# Substitutions in a minibinder against an HxlR-type helix-turn-helix protein

The site on this HTH hxlR-type domain-containing protein from Actinomycetes posed a problem of mixed chemistry. Spread over helices, strands and loops, it combined charged and hydroxyl groups, which are costly to bury without partners, with aromatic and proline rings, which offer nonpolar surface. A 94-residue helical minibinder had to accommodate both. All structures and binding outcomes here were predicted by computer, and none was measured experimentally.

Target sequence: MVGHAPARDQDDGPLADCPDSALVPPGHEPHCPVDITIATLGGRWTPLVLREFLRRGQATYSELSAALPALSDKVLSDRLAQLTSAGVIERHRTPGWPPRVRYLLTSQGRALEPVVRSMWEWGTARRDALS

Starting binder sequence: MSLEEKVRELLEKMEEAKEIKDKESEEFGEASDEIILLLADVIDDLEDEELAKELKKYFRAIIHGMEDASLQDKGAKAAEELVKVLRKYLEENQ

Folding the sequences together gives this model.
């Protein structure tokens, strides 16, 4: 299969122009792949919540709250809903009675690990330069 | 959506969840998730700091009851008290 022939002329590479992003009217969905990622990971704390799942594979609400004590319950709840809606994590109930609730990282969510890693690498380099 | 509308919706969802007989069902789990999300939102919108503290206590007890079987009765009691407090709030803010 020649992966460069028909489709690559129009949407090549991560640095290709995202046409019409600045001109997208209100109510239209942006199509830039970066905007799709921002919709998934946007908002302060969302990548840090995801990072906890990348570390653990799964977590209860209380474990996340303890790991991220600066987050209010509203922020944590909103980020969990955001990540659940995007299919990055899913709510799971342990079999048996009474059931226990926890959140599990999905395969789609695990695929975001390189994104979080790049954020960490850049942030580490900047922190070291400022110290 | 106004705080009063959020409280009314939260109460409705809690009453609907109460009628779900199978507490192990996916239906009950989804209802519980919606209630928790809306409760956190209501708590954040409250200007009454003492009421917010009381609701946070119920929020945490409910969460713990969903995570730990030994705390389920405490969580259920917190949910019942929450319903009473929400009804009182609506009566006083009409």
């Amino acid at each position: 299969m020649v992966g460069h022939a028909p489709a690559r002329d129009q949407d090549d590479g991560p640095l290709a122009d995202c046409p019409d992003s600045a001109l997208v009217p209100p109510g239209h969905e942006p199509h830039c792949p970066v905007d799709i990622t921002i919709a998934t990971l946007g908002g302060r704390w969302t990548p840090l919540v995801l990072r906890e799942f990348l570390r653990r594979g799964q977590a209860t609400y209380s474990e996340l709250s303890a790991a991220l004590p600066a987050l209010s319950d509203k922020v944590l709840s909103d980020r969990l809903a955001q990540l659940t809606s995007a299919g990055v994590i899913e709510r799971h109930r342990t079999p048996g009675w009474p059931p226990r609730v926890r959140y599990l990282l999905t395969s789609q969510g695990r695929a975001l690990e390189p994104v979080v890693r790049s954020m960490w690498e850049w942030g580490t380099a900047r922190r070291d330069a400022l110290s | 959506m106004s705080l009063e509308e959020k409280v009314r919706e939260l109460l409705e969802k809690m009453e609907e969840a109460k009628e779900i007989k199978d507490k192990e069902s996916e239906e009950f789990g989804e209802a519980s998730d919606e209630i928790i999300l809306l409760l956190a939102d209501v708590i954040d919108d409250l200007e009454d700091e003492e009421l917010a503290k009381e609701l946070k206590k119920y929020f945490r007890a409910i969460i713990h009851g969903m995570e730990d079987a030994s705390l389920q009765d405490k969580g259920a009691k917190a949910a019942e008290e929450l319903v009473k407090v929400l009804r009182k709030y609506l009566e006083e803010n009409q």

Each variant was made from, and compared with, the baseline, meaning the best design up to that point.

## 1. E26R

E26R left predicted affinity essentially unchanged. Glu26, in binder helix 2, only grazed target Arg93, and the arginine replacing it found no lasting partner. So marginal a contact probably left little to lose through charge reversal. The baseline stood.

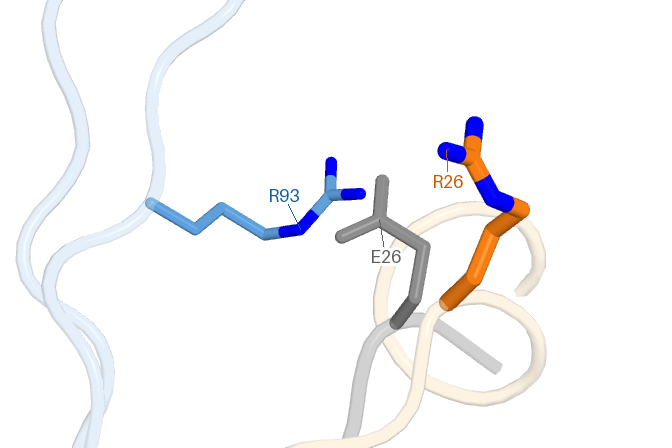
Close-up of E26R near target Arg93, with the old side chain gray, the new one orange and target residues blue. Only one of the repeated predictions is pictured each time, with dashes for its possible hydrogen bonds; the description keeps to bonds found in a majority of the models.

## 2. I20V and S25P

Together, I20V and S25P were predicted to boost binding. Neither residue at position 20, in helix 1, engaged the target steadily. Ser25 had brushed target Arg93, while Pro25 also skimmed Gly96 and Trp97. Binder Asp22 and Phe28 gained contact with target Trp97, the aspartate also hydrogen-bonding to it, although binder Ala69 left target Pro98. Proline may have stiffened the start of helix 2, but its effect was not isolated. Both substitutions entered the baseline.

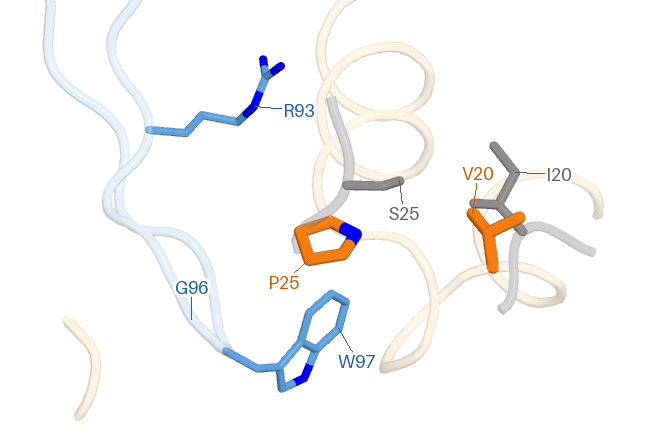
S25P and I20V, shown with target Arg93, Gly96 and Trp97.

## 3. F59L

Predicted affinity was lower with F59L. Phe59, in helix 3, lay against target Tyr61 and Asp73, whereas leucine reached only Asp73. A new contact between binder Ala40 and target Asp73 apparently could not replace the pairing of aromatic rings. Phenylalanine was retained.

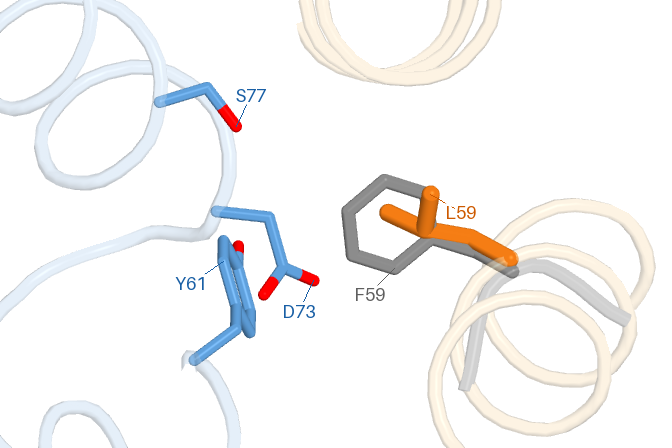
F59L with target Tyr61, Asp73 and Ser77.

## 4. D44E

D44E made no appreciable difference to predicted binding. Either acid at this helix 2 position rested against target Lys74, whose flexible, positive side chain could plausibly accommodate both lengths. Binder Pro25 settled against target Gly96, while binder Ala40 lost touch with target Lys74. The substitution was not adopted.

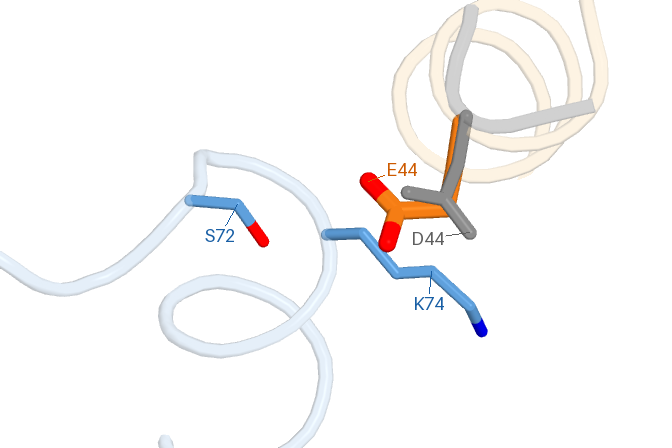
D44E beside target Ser72 and Lys74.

## 5. F28Y and E67L

The combination of F28Y and E67L was predicted to diminish binding sharply, and the variant could not be placed reliably on the target. In the baseline, Phe28 in helix 2 touched target Trp97. Glu67 in helix 3 lay against target Thr60 and Ser62, hydrogen-bonding to the backbone of Tyr61 and Ser62 and to the Ser62 hydroxyl. Leucine cannot make these side-chain bonds, a plausible cause, though the added hydroxyl at position 28 may also have mattered. Both were discarded.

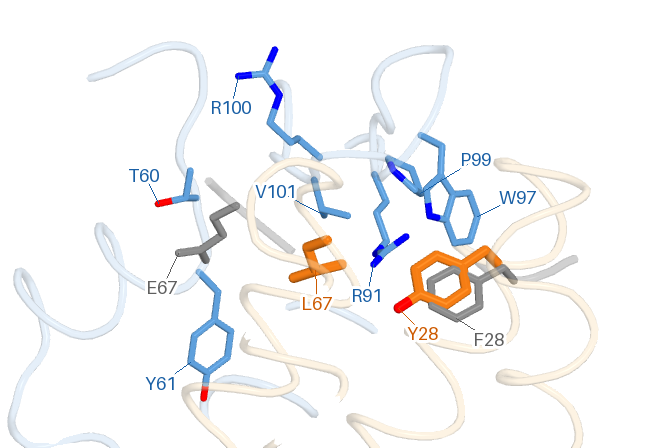
E67L and F28Y laid onto the baseline pose, with target residues including Thr60, Tyr61 and Trp97.

## 6. R60Y and M66S

With R60Y and M66S, both in helix 3, predicted affinity stayed about level. Arg60's salt bridge to target Asp73 gave way to a hydrogen bond and packing from tyrosine. Ser66 preserved Met66's contact with target Val101, including a bond between backbones that needs no particular side chain. Binder Asp22 lost its hydrogen bond to target Trp97, Phe28 its contact with that ring, and Glu26 a salt bridge to target Arg93 seen in this baseline. The contacts did not explain why these losses cost so little. Neither substitution was kept.

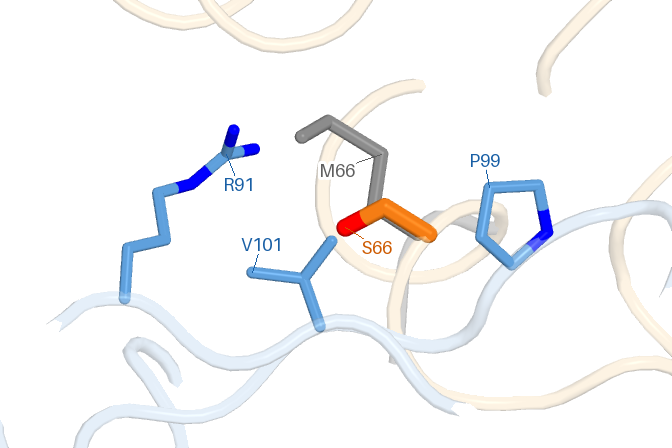
M66S with target Arg91, Pro99 and Val101.

## 7. F59V

F59V lowered predicted affinity greatly, leaving no trustworthy model of the complex. Valine is shorter than leucine and probably fell well short of spanning target Tyr61 and Asp73 as Phe59 did. Both aliphatic replacements thus suggested a need for a large, flat side chain, and the baseline remained.

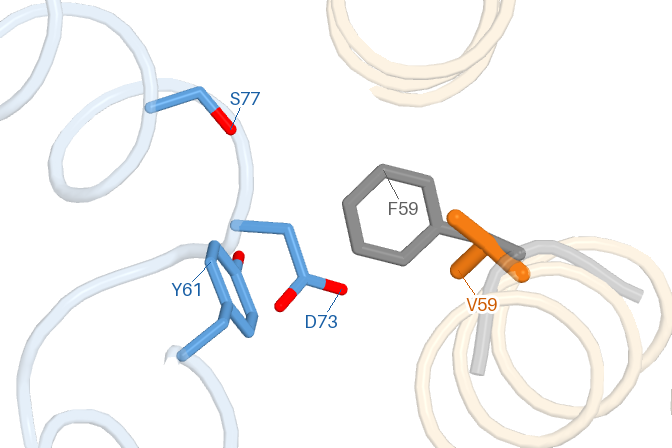
F59V near target Tyr61, Asp73 and Ser77.

## 8. A40Q and E67Y

A steep fall in predicted affinity followed A40Q and E67Y, and the binder's placement became uncertain. Ala40, in helix 2, had sat against target Lys74, where glutamine might be crowded. Tyrosine removed the carboxylate that bonded to target Tyr61 and Ser62. The two effects could not be separated, and the pair was dropped.

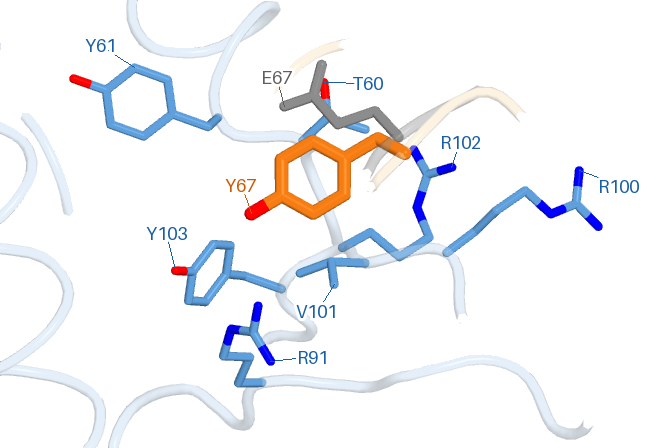
E67Y laid onto the baseline pose, with target residues including Thr60, Tyr61 and Val101.

## 9. F59L and E67Y

Pairing F59L with E67Y was predicted to diminish binding severely. No dependable binding arrangement emerged. Both original residues had engaged target Tyr61, Phe59 through packing and Glu67 through a bond to its backbone. F59L alone had been less damaging, which suggested that Tyr67 added to the loss. Neither was carried forward.

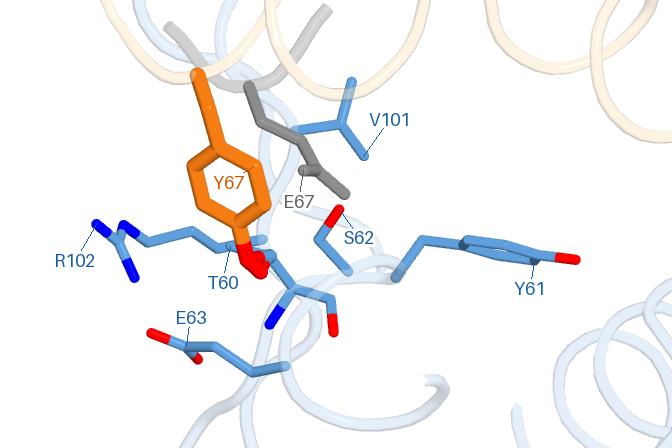
E67Y among target residues including Thr60, Tyr61 and Ser62.

## 10. F28W, D33E and A40P

Predicted affinity was higher with F28W, D33E and A40P, all in helix 2. Where Phe28 had met only target Trp97, the larger tryptophan also reached Arg93, Pro99 and Val101. Glu33 stayed against target Arg91 but lacked Asp33's salt bridges to Arg91 and Arg93. Pro40 touched target Asp73 as well as Lys74.

Binder Gly29 and Ser32 gained hydrogen bonds to target Arg91, and binder Ile36 met target Tyr61, while binder Leu37 left target Ser77. Broader packing may have outweighed the lost salt bridges, though no single substitution could be credited. This variant became the baseline.

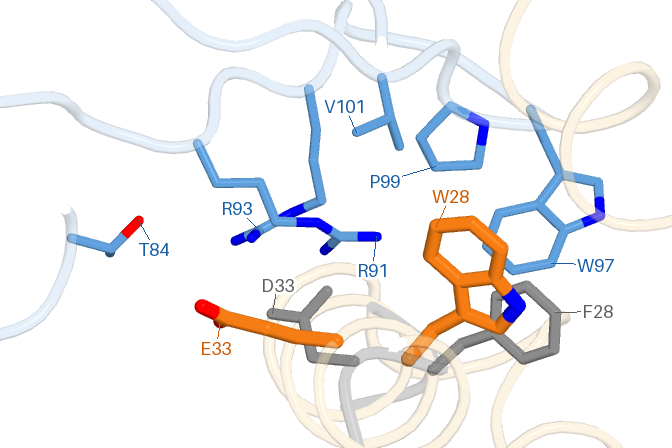
F28W and D33E with target residues including Arg91, Arg93, Trp97, Pro99 and Val101.

## 11. E67Y

On its own, E67Y gave much lower predicted affinity, with no credible placement of the binder. A bulky phenol presumably could not reproduce Glu67's hydrogen bonds to target Tyr61 and Ser62. This substitution could therefore have sufficed for the losses in variants 8 and 9, leaving the effect of A40Q unknown. Glutamate stayed.

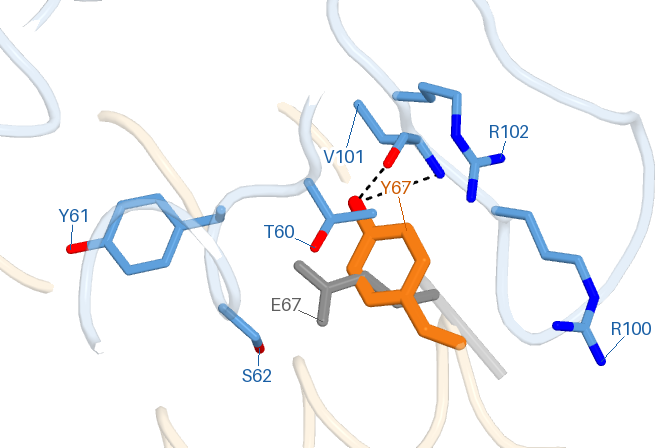
E67Y with target residues including Thr60, Tyr61, Ser62 and Val101.

## 12. L37I

Predicted binding was largely indifferent to L37I. Leu37, in helix 2, contacted target Asp78 and Ala81, and isoleucine kept only Ala81. Contact between a hydrocarbon and a charged aspartate probably contributed little. The baseline was unchanged.

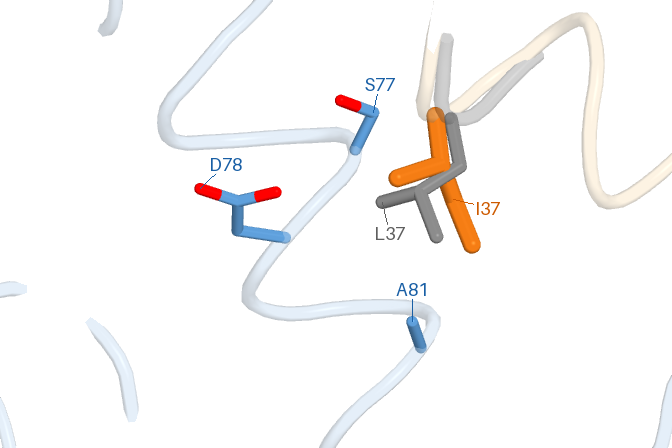
L37I facing target Ser77, Asp78 and Ala81.

## 13. E67D

E67D was predicted to diminish binding substantially. Aspartate still touched target Thr60 and bonded to the backbone and hydroxyl of Ser62, but missed the Tyr61 backbone. Binder Gly29 lost its bond to target Arg91, and binder Gln72 left target Pro98. Gains by binder Ala31, Ser32 and Glu33, with target Trp97, Pro99 and Arg91 respectively, did not compensate. Since the charge was conserved, glutamate's extra methylene appeared essential for reach. The variant was set aside.

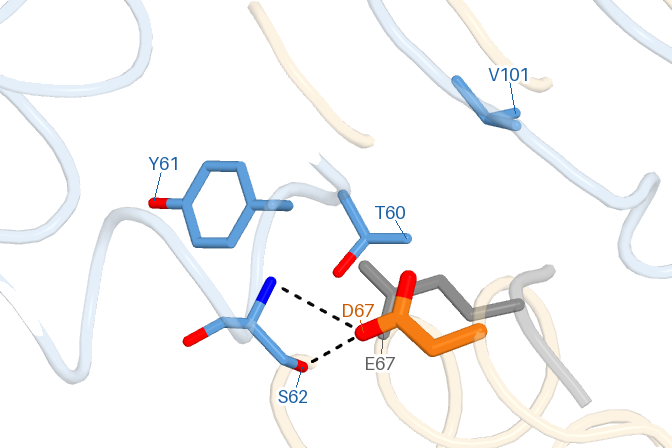
E67D with target Thr60, Tyr61, Ser62 and Val101.

## 14. Q72F

Q72F was predicted to boost binding. Gln72, in helix 4, touched target Pro98, while phenylalanine lay against both Trp97 and Pro98. An aromatic ring likely suited these largely nonpolar rings better than an amide did. The backbone of binder Pro25 also gained a hydrogen bond to target Arg93. Phe72 joined the baseline.

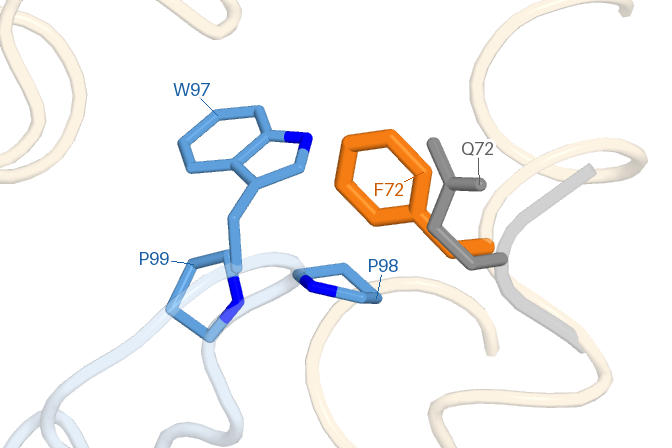
Q72F beside target Trp97, Pro98 and Pro99.

## 15. E67R

Predicted affinity was far lower for E67R, whose position on the target was left unresolved. Arginine donates hydrogen bonds, so it was probably mismatched to the backbone NH groups of target Tyr61 and Ser62, which call for an acceptor such as Glu67. It was rejected.

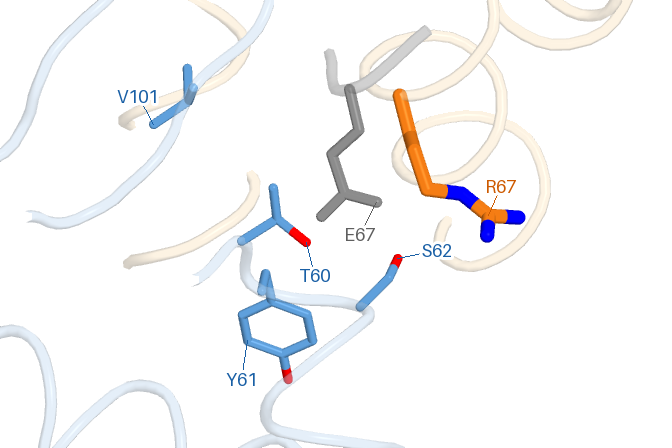
E67R near target Thr60, Tyr61, Ser62 and Val101.

## 16. E67D and A69L

Combined, E67D and A69L were predicted to diminish binding greatly. Asp67 again bonded to target Ser62 but not Tyr61, though its backbone now bonded to target Arg100. In helix 4, Leu69 rested against target Pro98, which alanine had only grazed. Binder Glu33 formed salt bridges with target Arg91 and Arg93, and binder Arg60 bonded to target Ser65, but binder Pro25 and Gly29 lost their backbone bonds to those arginines. The additions apparently could not offset the shortened acid, and neither substitution was retained.

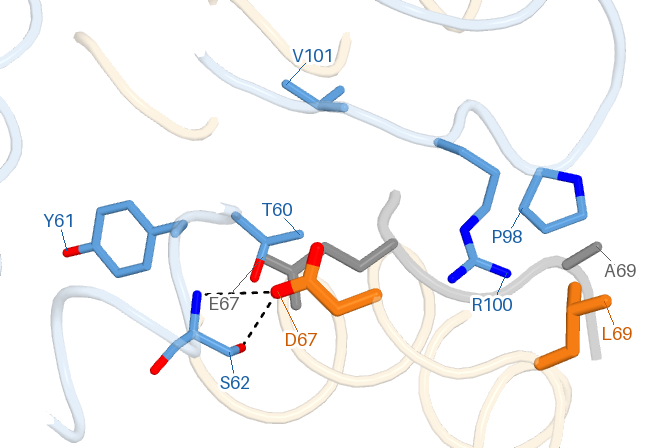
E67D and A69L with target residues including Tyr61, Ser62, Pro98 and Arg100.

## The final design and the target's preferences

Variant 14 was the best overall, carrying I20V, S25P, F28W, D33E, A40P and Q72F. Its interface was modelled with confidence, and its predicted affinity was far higher than that of the starting design.

Final binder sequence: MSLEEKVRELLEKMEEAKEVKDKEPEEWGEASEEIILLLPDVIDDLEDEELAKELKKYFRAIIHGMEDASLFDKGAKAAEELVKVLRKYLEENQ

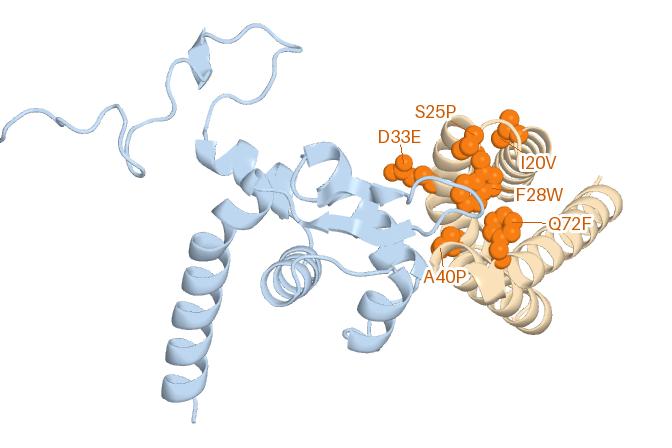
The whole final complex, with the target pale blue, the binder pale orange and side chains that differ from the start as orange spheres.

The predictions most clearly favored glutamate at binder position 67, accepting hydrogen bonds from target Tyr61 and Ser62, and phenylalanine at 59, against target Tyr61 and Asp73. They also favored aromatic cover for the target's Trp97–Pro99 loop, supplied by binder Phe72 and Trp28, although Trp28, like Val20, Pro25, Glu33 and Pro40, was tested only in combination.

Around these anchors, the favored design bonded to target Arg91 and Arg93 through helix 2, paired binder Asp41 with target Lys74 and binder Arg60 with target Asp73, and joined the backbone at 66 to target Val101. Binder positions 26, 37, 44, 60 and 66 tolerated the replacements tried. The predictions argued against smaller aliphatic residues at 59 and against any shorter, aromatic or positive substitute for Glu67, even when new contacts appeared elsewhere.